Q: A phenylalanine sits amid glutamates and lysines on one helix of this site. The target is a four helix bundle protein from Bacteroidota: MQDFRNIKVWNESHQFTLKVYEITSEFPKSEMFNLTSQLRRACVSIPNNIAEGCGRNSDKDFLRFLHIALGSTNETLYLLILSNDLKLITEETFKELEDKVEKIKAMLLAFIKTINNRLA

The starting binder is an antibody Fv: VH: QVQLVQSGAEVKKPGASVKVSCKASGYTKNSYAMNWMRQAPGQGLEWMGYINLVLREITYADKFQGRVTFTLDTSISTAYMELSRLRSDDTAVYYCARMPTIRRESVNKIIWGQGTLVTVSS VL: DVVMTQSPLSLPVTLGQPASISCRSSQSLLYNTGLNFLHWYLQKPGQSPQLLIYEASNRASGVPDRFSGSGSGTDFTLKISRVEAEDVGVYYCMQYYLLPYTFGQGTKLEIK

Backbone model:
Amino acid sequence: MQDFRNIKVWNESHQFTLKVYEITSEFPKSEMFNLTSQLRRACVSIPNNIAEGCGRNSDKDFLRFLHIALGSTNETLYLLILSNDLKLITEETFKELEDKVEKIKAMLLAFIKTINNRLA
Amino acid sequence: QVQLVQSGAEVKKPGASVKVSCKASGYTKNSYAMNWMRQAPGQGLEWMGYINLVLREITYADKFQGRVTFTLDTSISTAYMELSRLRSDDTAVYYCARMPTIRRESVNKIIWGQGTLVTVSS
Amino acid sequence: DVVMTQSPLSLPVTLGQPASISCRSSQSLLYNTGLNFLHWYLQKPGQSPQLLIYEASNRASGVPDRFSGSGSGTDFTLKISRVEAEDVGVYYCMQYYLLPYTFGQGTKLEIK
């Protein structure tokens, strides 16, 4: 079984999640049970599904969890766009976060392709 | 009202190190990036890097990589810039500047310290 | 690195007359959100720089409305509709689109 701590995209998404927790800790308290909670859940779901997929005993199951992680990556991007449009973060902060999310997305797509090739 | 107060002027010899402090007075939060710039006599502004508290990142401009270190002591709201192996062309006024990363406060409030003259001469 | 080029570098102006400063970047500062990652600073004699215009076109807090910023992409302009004595100093544009952040050379505004 592969240790998820050795997977680059897991580490990137974990580090990204830590940054989102720092950023959202400064959001208005009125967003605690709405935007803040939704954004945190979405970003945590990325490394969480990678880790769960690593615990599965087939590449087919692994792919299923990687696709869930990819979906959560897109949900995270949307919630960051919303955070920026609501002026909760600066444009500079949004640019940095979008770049990181796009990197994670690209790494996930490459990883999914690799696993798909093993099943072919 | 937040102000950034820097340590006083310093005179150093080539090869030495200097550590400039930048203390925030008033209300302080971790929702900013502390930038460091310098300005040689009669010259323009040069960005040295930043410590971004929200993104938890430190970036040094390539020119200073290996010679500069940024640190932060949040208990006393003080940022530090240390530049080692000083040369005569490091003579400049060194500035800290606080840039917001979260829009809880307006982005139109970028606050600069008063500057610290560092003179490197034999 | 993104190179920022200002013109003119020296700008003598008669009191009450308009002034215009150009800033050109070696690559676009326009992000996919429509925002330009450019600030204008004024450094008055003996002082630290102060923010004048942020995000290319927005006046910073306390900045008089005779100051305006415009432009997009690679070409930016700072205008002063009527120059006053307190406007003397060096004006810098700064890009914060790519690391390292870079400044223009500065434009020294003086009263004739």

How are its variants judged?

A: Structures and effects on binding all come from a model, with no assay behind them. Each variant is compared with the parent, the best design so far. Binder residues are marked heavy or light and numbered sequentially along each chain, not by an antibody scheme.

Q: Light Leu99 has no steady contact with the target. Does the L99K variant outperform the parent?

A: Yes, by a wide predicted margin, and it becomes the parent. The lysine forms a salt bridge with target Glu96, probably turning an idle position into a useful charge pair.

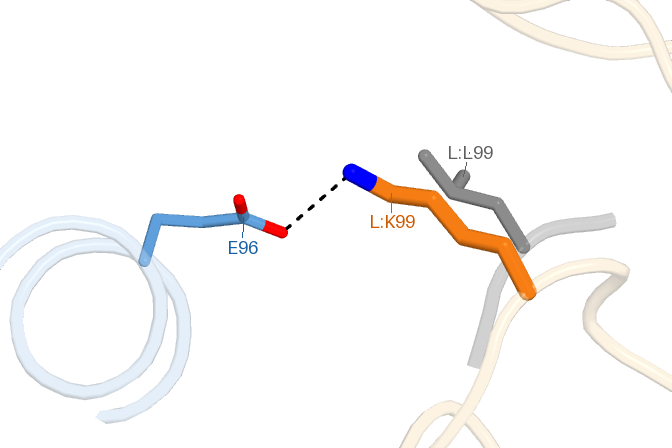
Light L99K beside target Glu96, with the old side chain gray, the new one orange and target residues blue. Dashes in these pictures mark polar contacts in a single prediction; the text goes by what most predictions agree on, which may be fewer bonds.

Q: How would you describe the impact of light K99R, which replaces the lysine paired with target Glu96?

A: Negative, the model predicts, so lysine stays. Arginine makes the same salt bridge, and the contacts leave the difference unexplained.

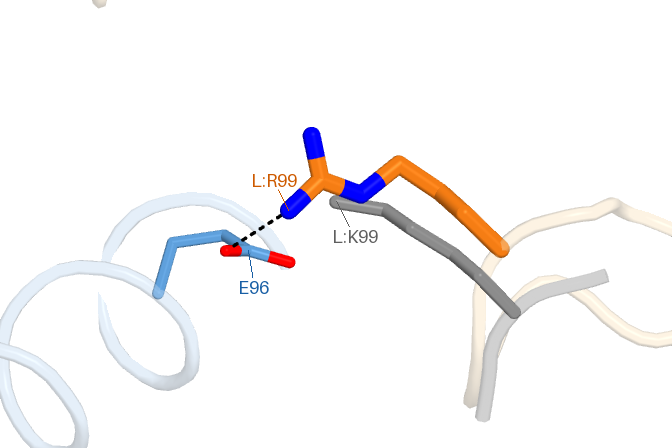
Light K99R beside target Glu96.

Q: Heavy Arg104 touches target Lys87 and Thr90 and pairs with Glu91, which light Leu35 also touches. Will the target be bound less tightly after heavy R104K plus light L35E?

A: Yes, less tightly in the prediction, and neither is kept. The lysine only grazes target Glu26, while the glutamate brings a like charge near Glu91. Either could be responsible.

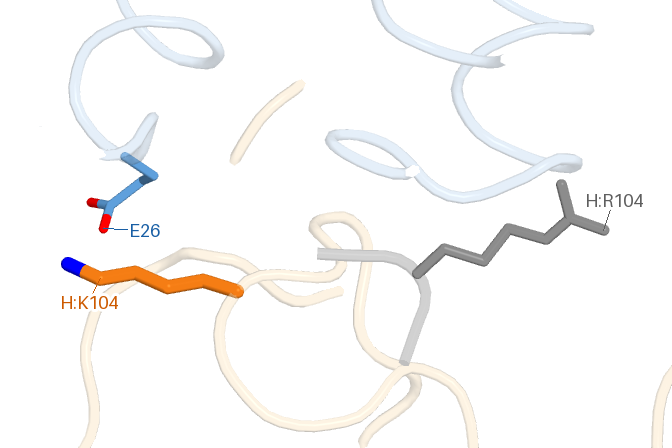
Heavy R104K near target Glu26, with the parent overlaid on the new pose.

Q: Heavy Ile102 rests against target Glu26. Is it correct to say that I102Y beats the parent?

A: No, it is predicted to underperform. Tyrosine touches target Ile23, Glu26, Phe27 and Ile89, but its loop neighbours lose backbone hydrogen bonds to target Lys87 and Leu88. The bulkier ring may displace the loop.

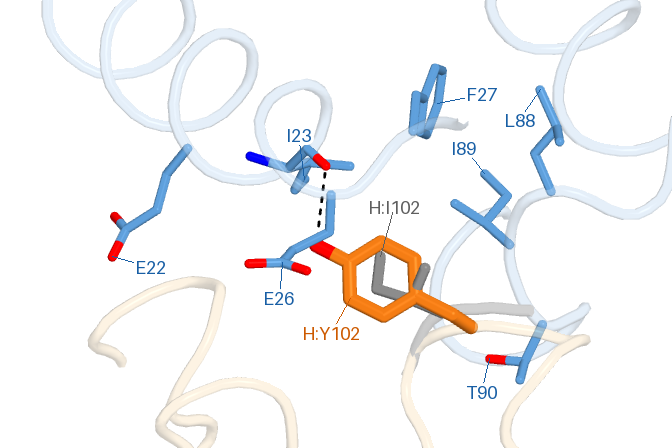
Heavy I102Y among target Ile23, Glu26, Phe27 and Ile89.

Q: Light Tyr31 lies against target Phe94 and Lys95 and hydrogen-bonds to Glu98. What effect does Y31M have?

A: A strongly negative one, as modelled. Methionine keeps the packing partners but loses the hydrogen bond, and heavy Arg104 loses its bonds to target Lys87 and Glu91. Tyrosine probably suits this spot by offering both a flat ring and a hydroxyl.

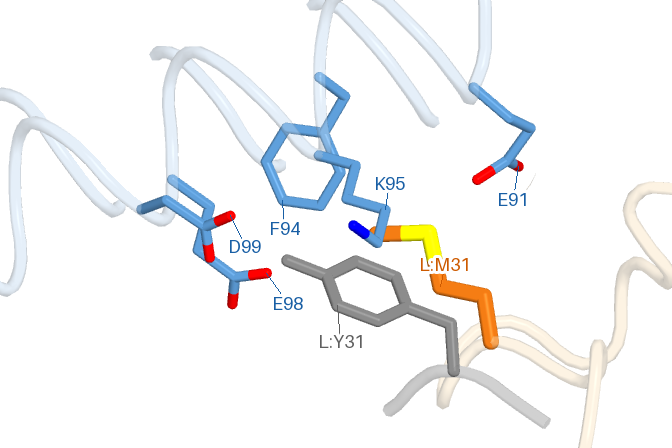
Light Y31M beside target Phe94, Lys95 and Glu98.

Q: Light Leu35 leans on target Glu91. Will L35V loosen binding?

A: No, binding is predicted to tighten, and this variant becomes the parent. Valine still touches target Glu91, and heavy Leu55 gains contact with target Leu97. A side chain that branches near the backbone may fit better, though the local contacts reveal no cause.

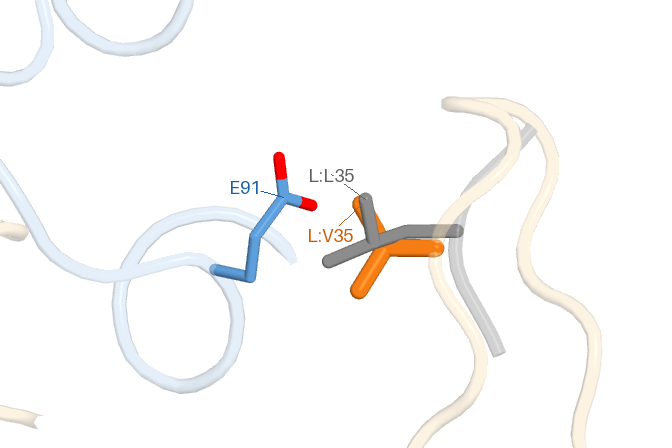
Light L35V beside target Glu91.

Q: Light Asn32 hydrogen-bonds to target Glu98. Does N32K improve on the parent?

A: No, predicted performance is on par, so asparagine stays. Lysine lies against target Glu98 and forms a salt bridge, perhaps just exchanging one polar interaction for another of similar worth.

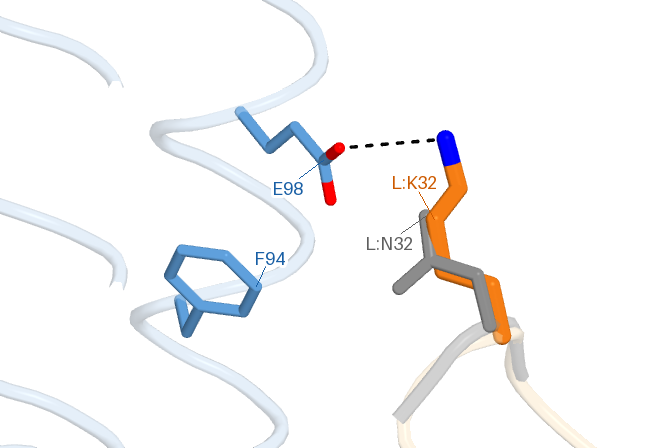
Light N32K beside target Phe94 and Glu98.

Q: Heavy Val54 sits against target Ile23. How does V54K affect binding?

A: Negatively, the model suggests. Lysine leaves target Ile23 to touch Glu22 and pair with Glu26, while heavy Leu55 loses its hold on target Lys19, Glu96 and Leu97. The salt bridge apparently cannot repay those losses.

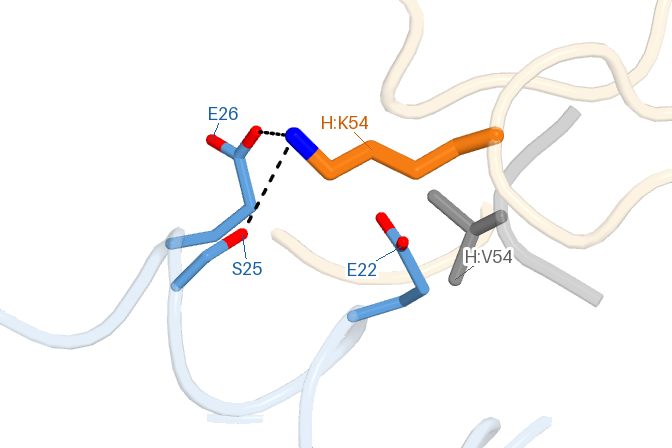
Heavy V54K near target Glu22 and Glu26, with the parent overlaid on the new pose.

Q: Light Val35 contacts target Glu91. Will the target be held less tightly after V35I?

A: No, about equally tightly by prediction, and valine stays. Isoleucine makes the same contact. Both branch at the first side-chain carbon, unlike leucine, which may be what this position prefers.

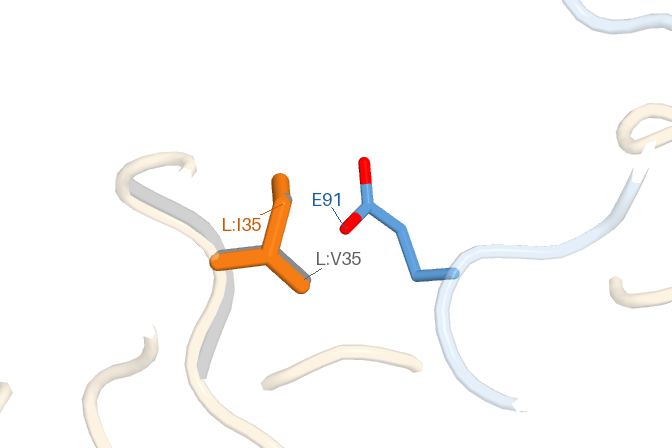
Light V35I beside target Glu91.

Q: Heavy Arg103 shares a backbone hydrogen bond with target Leu88. Does R103K outperform the parent?

A: No, the two are modelled as roughly level, so the parent stands. Lysine preserves the bond, as one might expect of an interaction that uses no side-chain atoms.

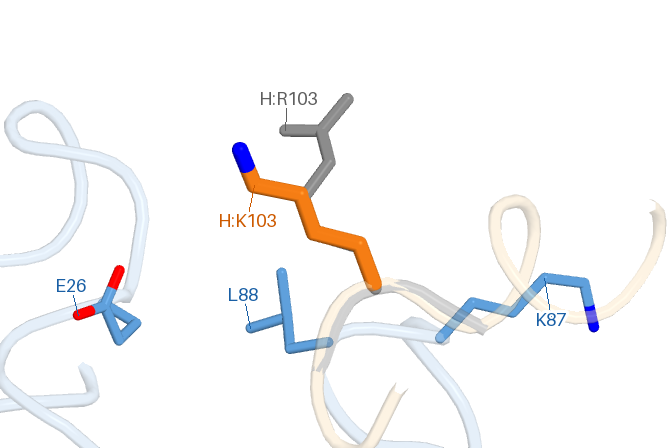
Heavy R103K near target Glu26, Lys87 and Leu88.

Q: Heavy Leu55 touches target Glu96 and Leu97, and its backbone hydrogen-bonds to Lys19. What is the impact of L55E?

A: Negative, according to the prediction. Glutamate forms a salt bridge with target Lys19 but gives up the backbone bond and the earlier packing. Those contacts seem to be worth more than the charge pair.

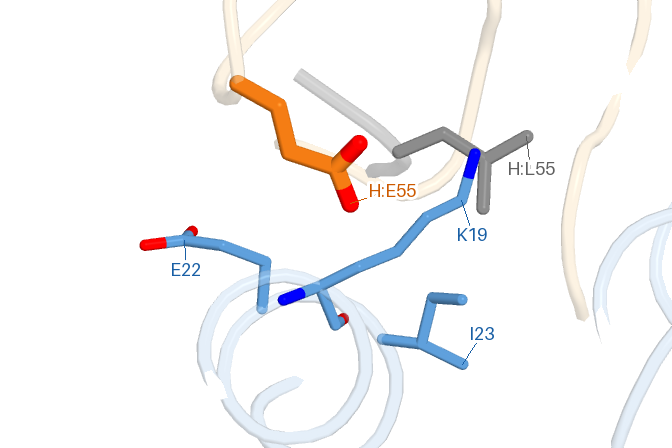
Heavy L55E near target Lys19, Glu22 and Ile23, with the parent overlaid on the new pose.

Q: Light Tyr101 touches target Glu92 and hydrogen-bonds to it. Will Y101L weaken binding?

A: Yes, weaker binding is expected. Leucine makes no lasting target contact, probably because it lacks the reach and the hydroxyl. Heavy Glu57 also loses its salt bridge with target Lys19.

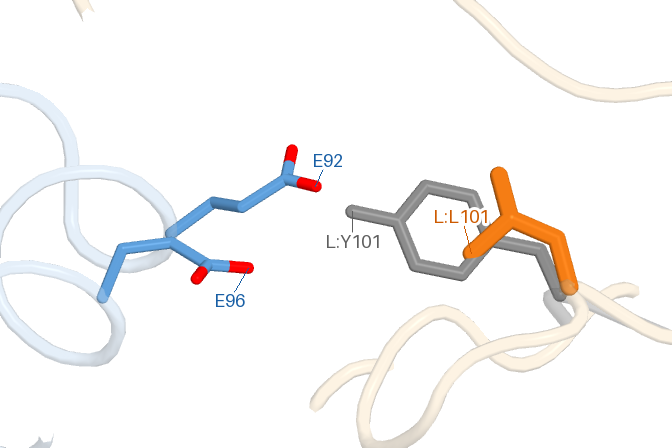
Light Y101L near target Glu92 and Glu96.

Q: Light Tyr96 also rests on target Glu92. Is it correct that Y96H outdoes the parent?

A: No, it is computed to do worse. Histidine replaces that packing with a hydrogen bond, and contacts shift around heavy Arg103 and Arg104. The larger ring's surface may matter more than the added bond.

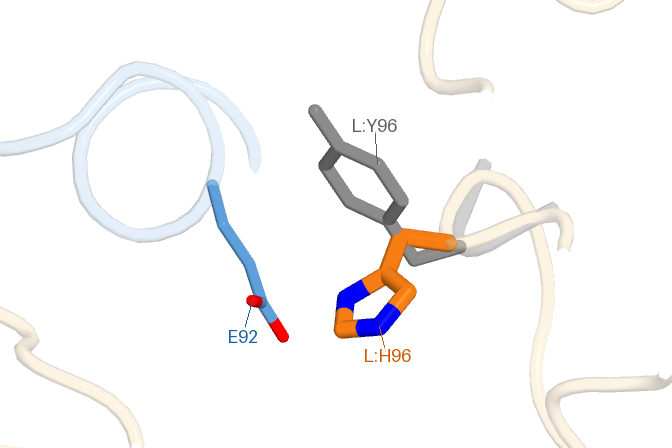
Light Y96H beside target Glu92.

Q: How would you describe the effect of heavy V54R, which replaces the valine touching target Ile23?

A: Strongly negative, in the model. Arginine pairs with target Glu22 and Glu26 but abandons Ile23, as lysine does. A long, charged side chain seems a poor substitute for hydrophobic contact here, even with acids nearby.

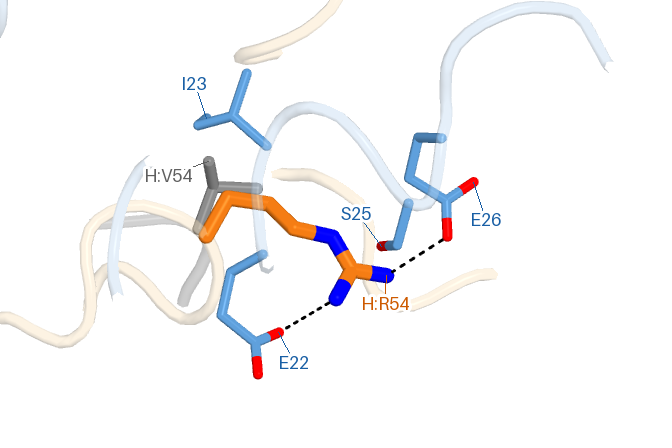
Heavy V54R near target Glu22, Ile23 and Glu26.

Q: In the current parent, heavy Ile102 touches target Ile23 and Glu26. Will binding be looser after I102R?

A: Yes, it is predicted to be looser. Arginine hydrogen-bonds to the backbone of target Glu26 but leaves Ile23, and heavy Arg103 loses its backbone bond to target Leu88. As with tyrosine, a larger residue may unsettle the loop.

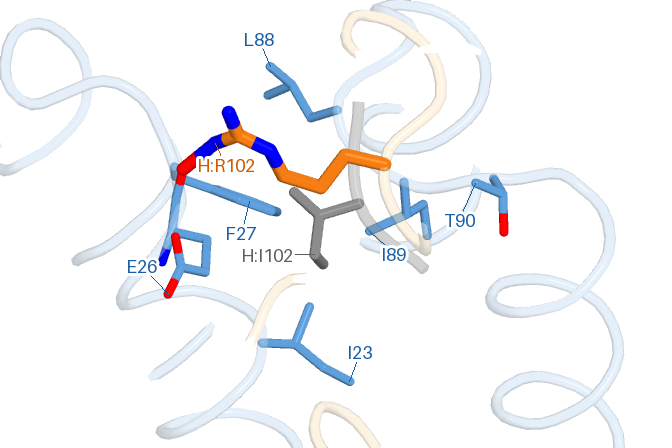
Heavy I102R among target Ile23, Glu26 and Leu88.

Q: Heavy Val54 meets target Ile23, and heavy Arg103 bonds to target Leu88 through the backbone. Does V54L combined with R103Y outperform the parent?

A: Yes, it is predicted to, and both mutations are kept. Leucine stays on target Ile23. Tyrosine retains the backbone bond, lies against target Pro28 and Leu88, and hydrogen-bonds to the backbone of Glu26. Heavy Arg56 also gains a salt bridge with target Glu22. Fuller packing may explain the gain, but neither mutation can be credited alone.

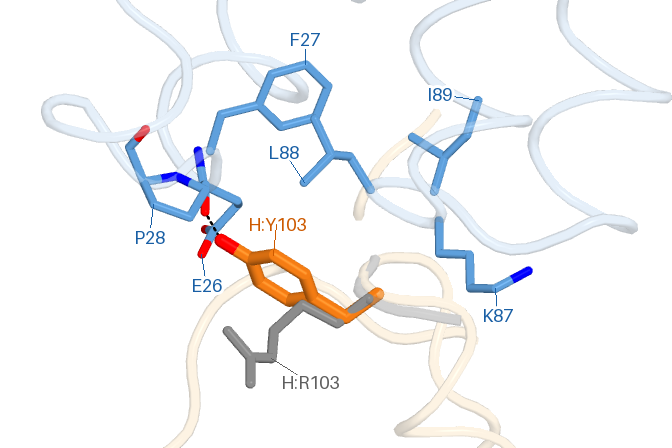
Heavy R103Y among target Glu26, Pro28 and Leu88.

Q: Which design comes out best overall?

A: The one carrying light L99K and L35V with heavy V54L and R103Y. It ranks far above the start in predicted binding, and its interface is modelled with confidence: VH: QVQLVQSGAEVKKPGASVKVSCKASGYTKNSYAMNWMRQAPGQGLEWMGYINLLLREITYADKFQGRVTFTLDTSISTAYMELSRLRSDDTAVYYCARMPTIYRESVNKIIWGQGTLVTVSS VL: DVVMTQSPLSLPVTLGQPASISCRSSQSLLYNTGVNFLHWYLQKPGQSPQLLIYEASNRASGVPDRFSGSGSGTDFTLKISRVEAEDVGVYYCMQYYLKPYTFGQGTKLEIK

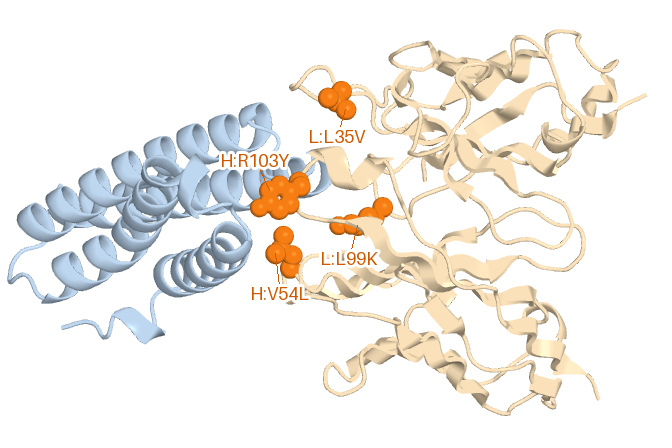
The final complex, with the target pale blue, the binder pale orange and side chains that differ from the start as orange spheres.

Q: So what does this target want from a binder?

A: On the light chain, the predictions favor lysine at 99 opposite target Glu96, tyrosine at 31 against target Phe94, Lys95 and Glu98, and tyrosines at 96 and 101 around target Glu92. Light 35 does best with valine or isoleucine, while light 32 accepts asparagine or lysine.

On the heavy chain, they favor aliphatic side chains at 54, 55 and 102, around target Ile23, Glu96 and Glu26 respectively. Heavy 103 keeps its backbone bond to target Leu88 as arginine, lysine or tyrosine, the last being favored in combination with heavy Leu54.

They argue against charges at heavy 54, 55 or 102, extra bulk at heavy 102, and smaller replacements for the light-chain tyrosines. Charged as this surface is, a new salt bridge looks most useful where it sacrifices no existing contact.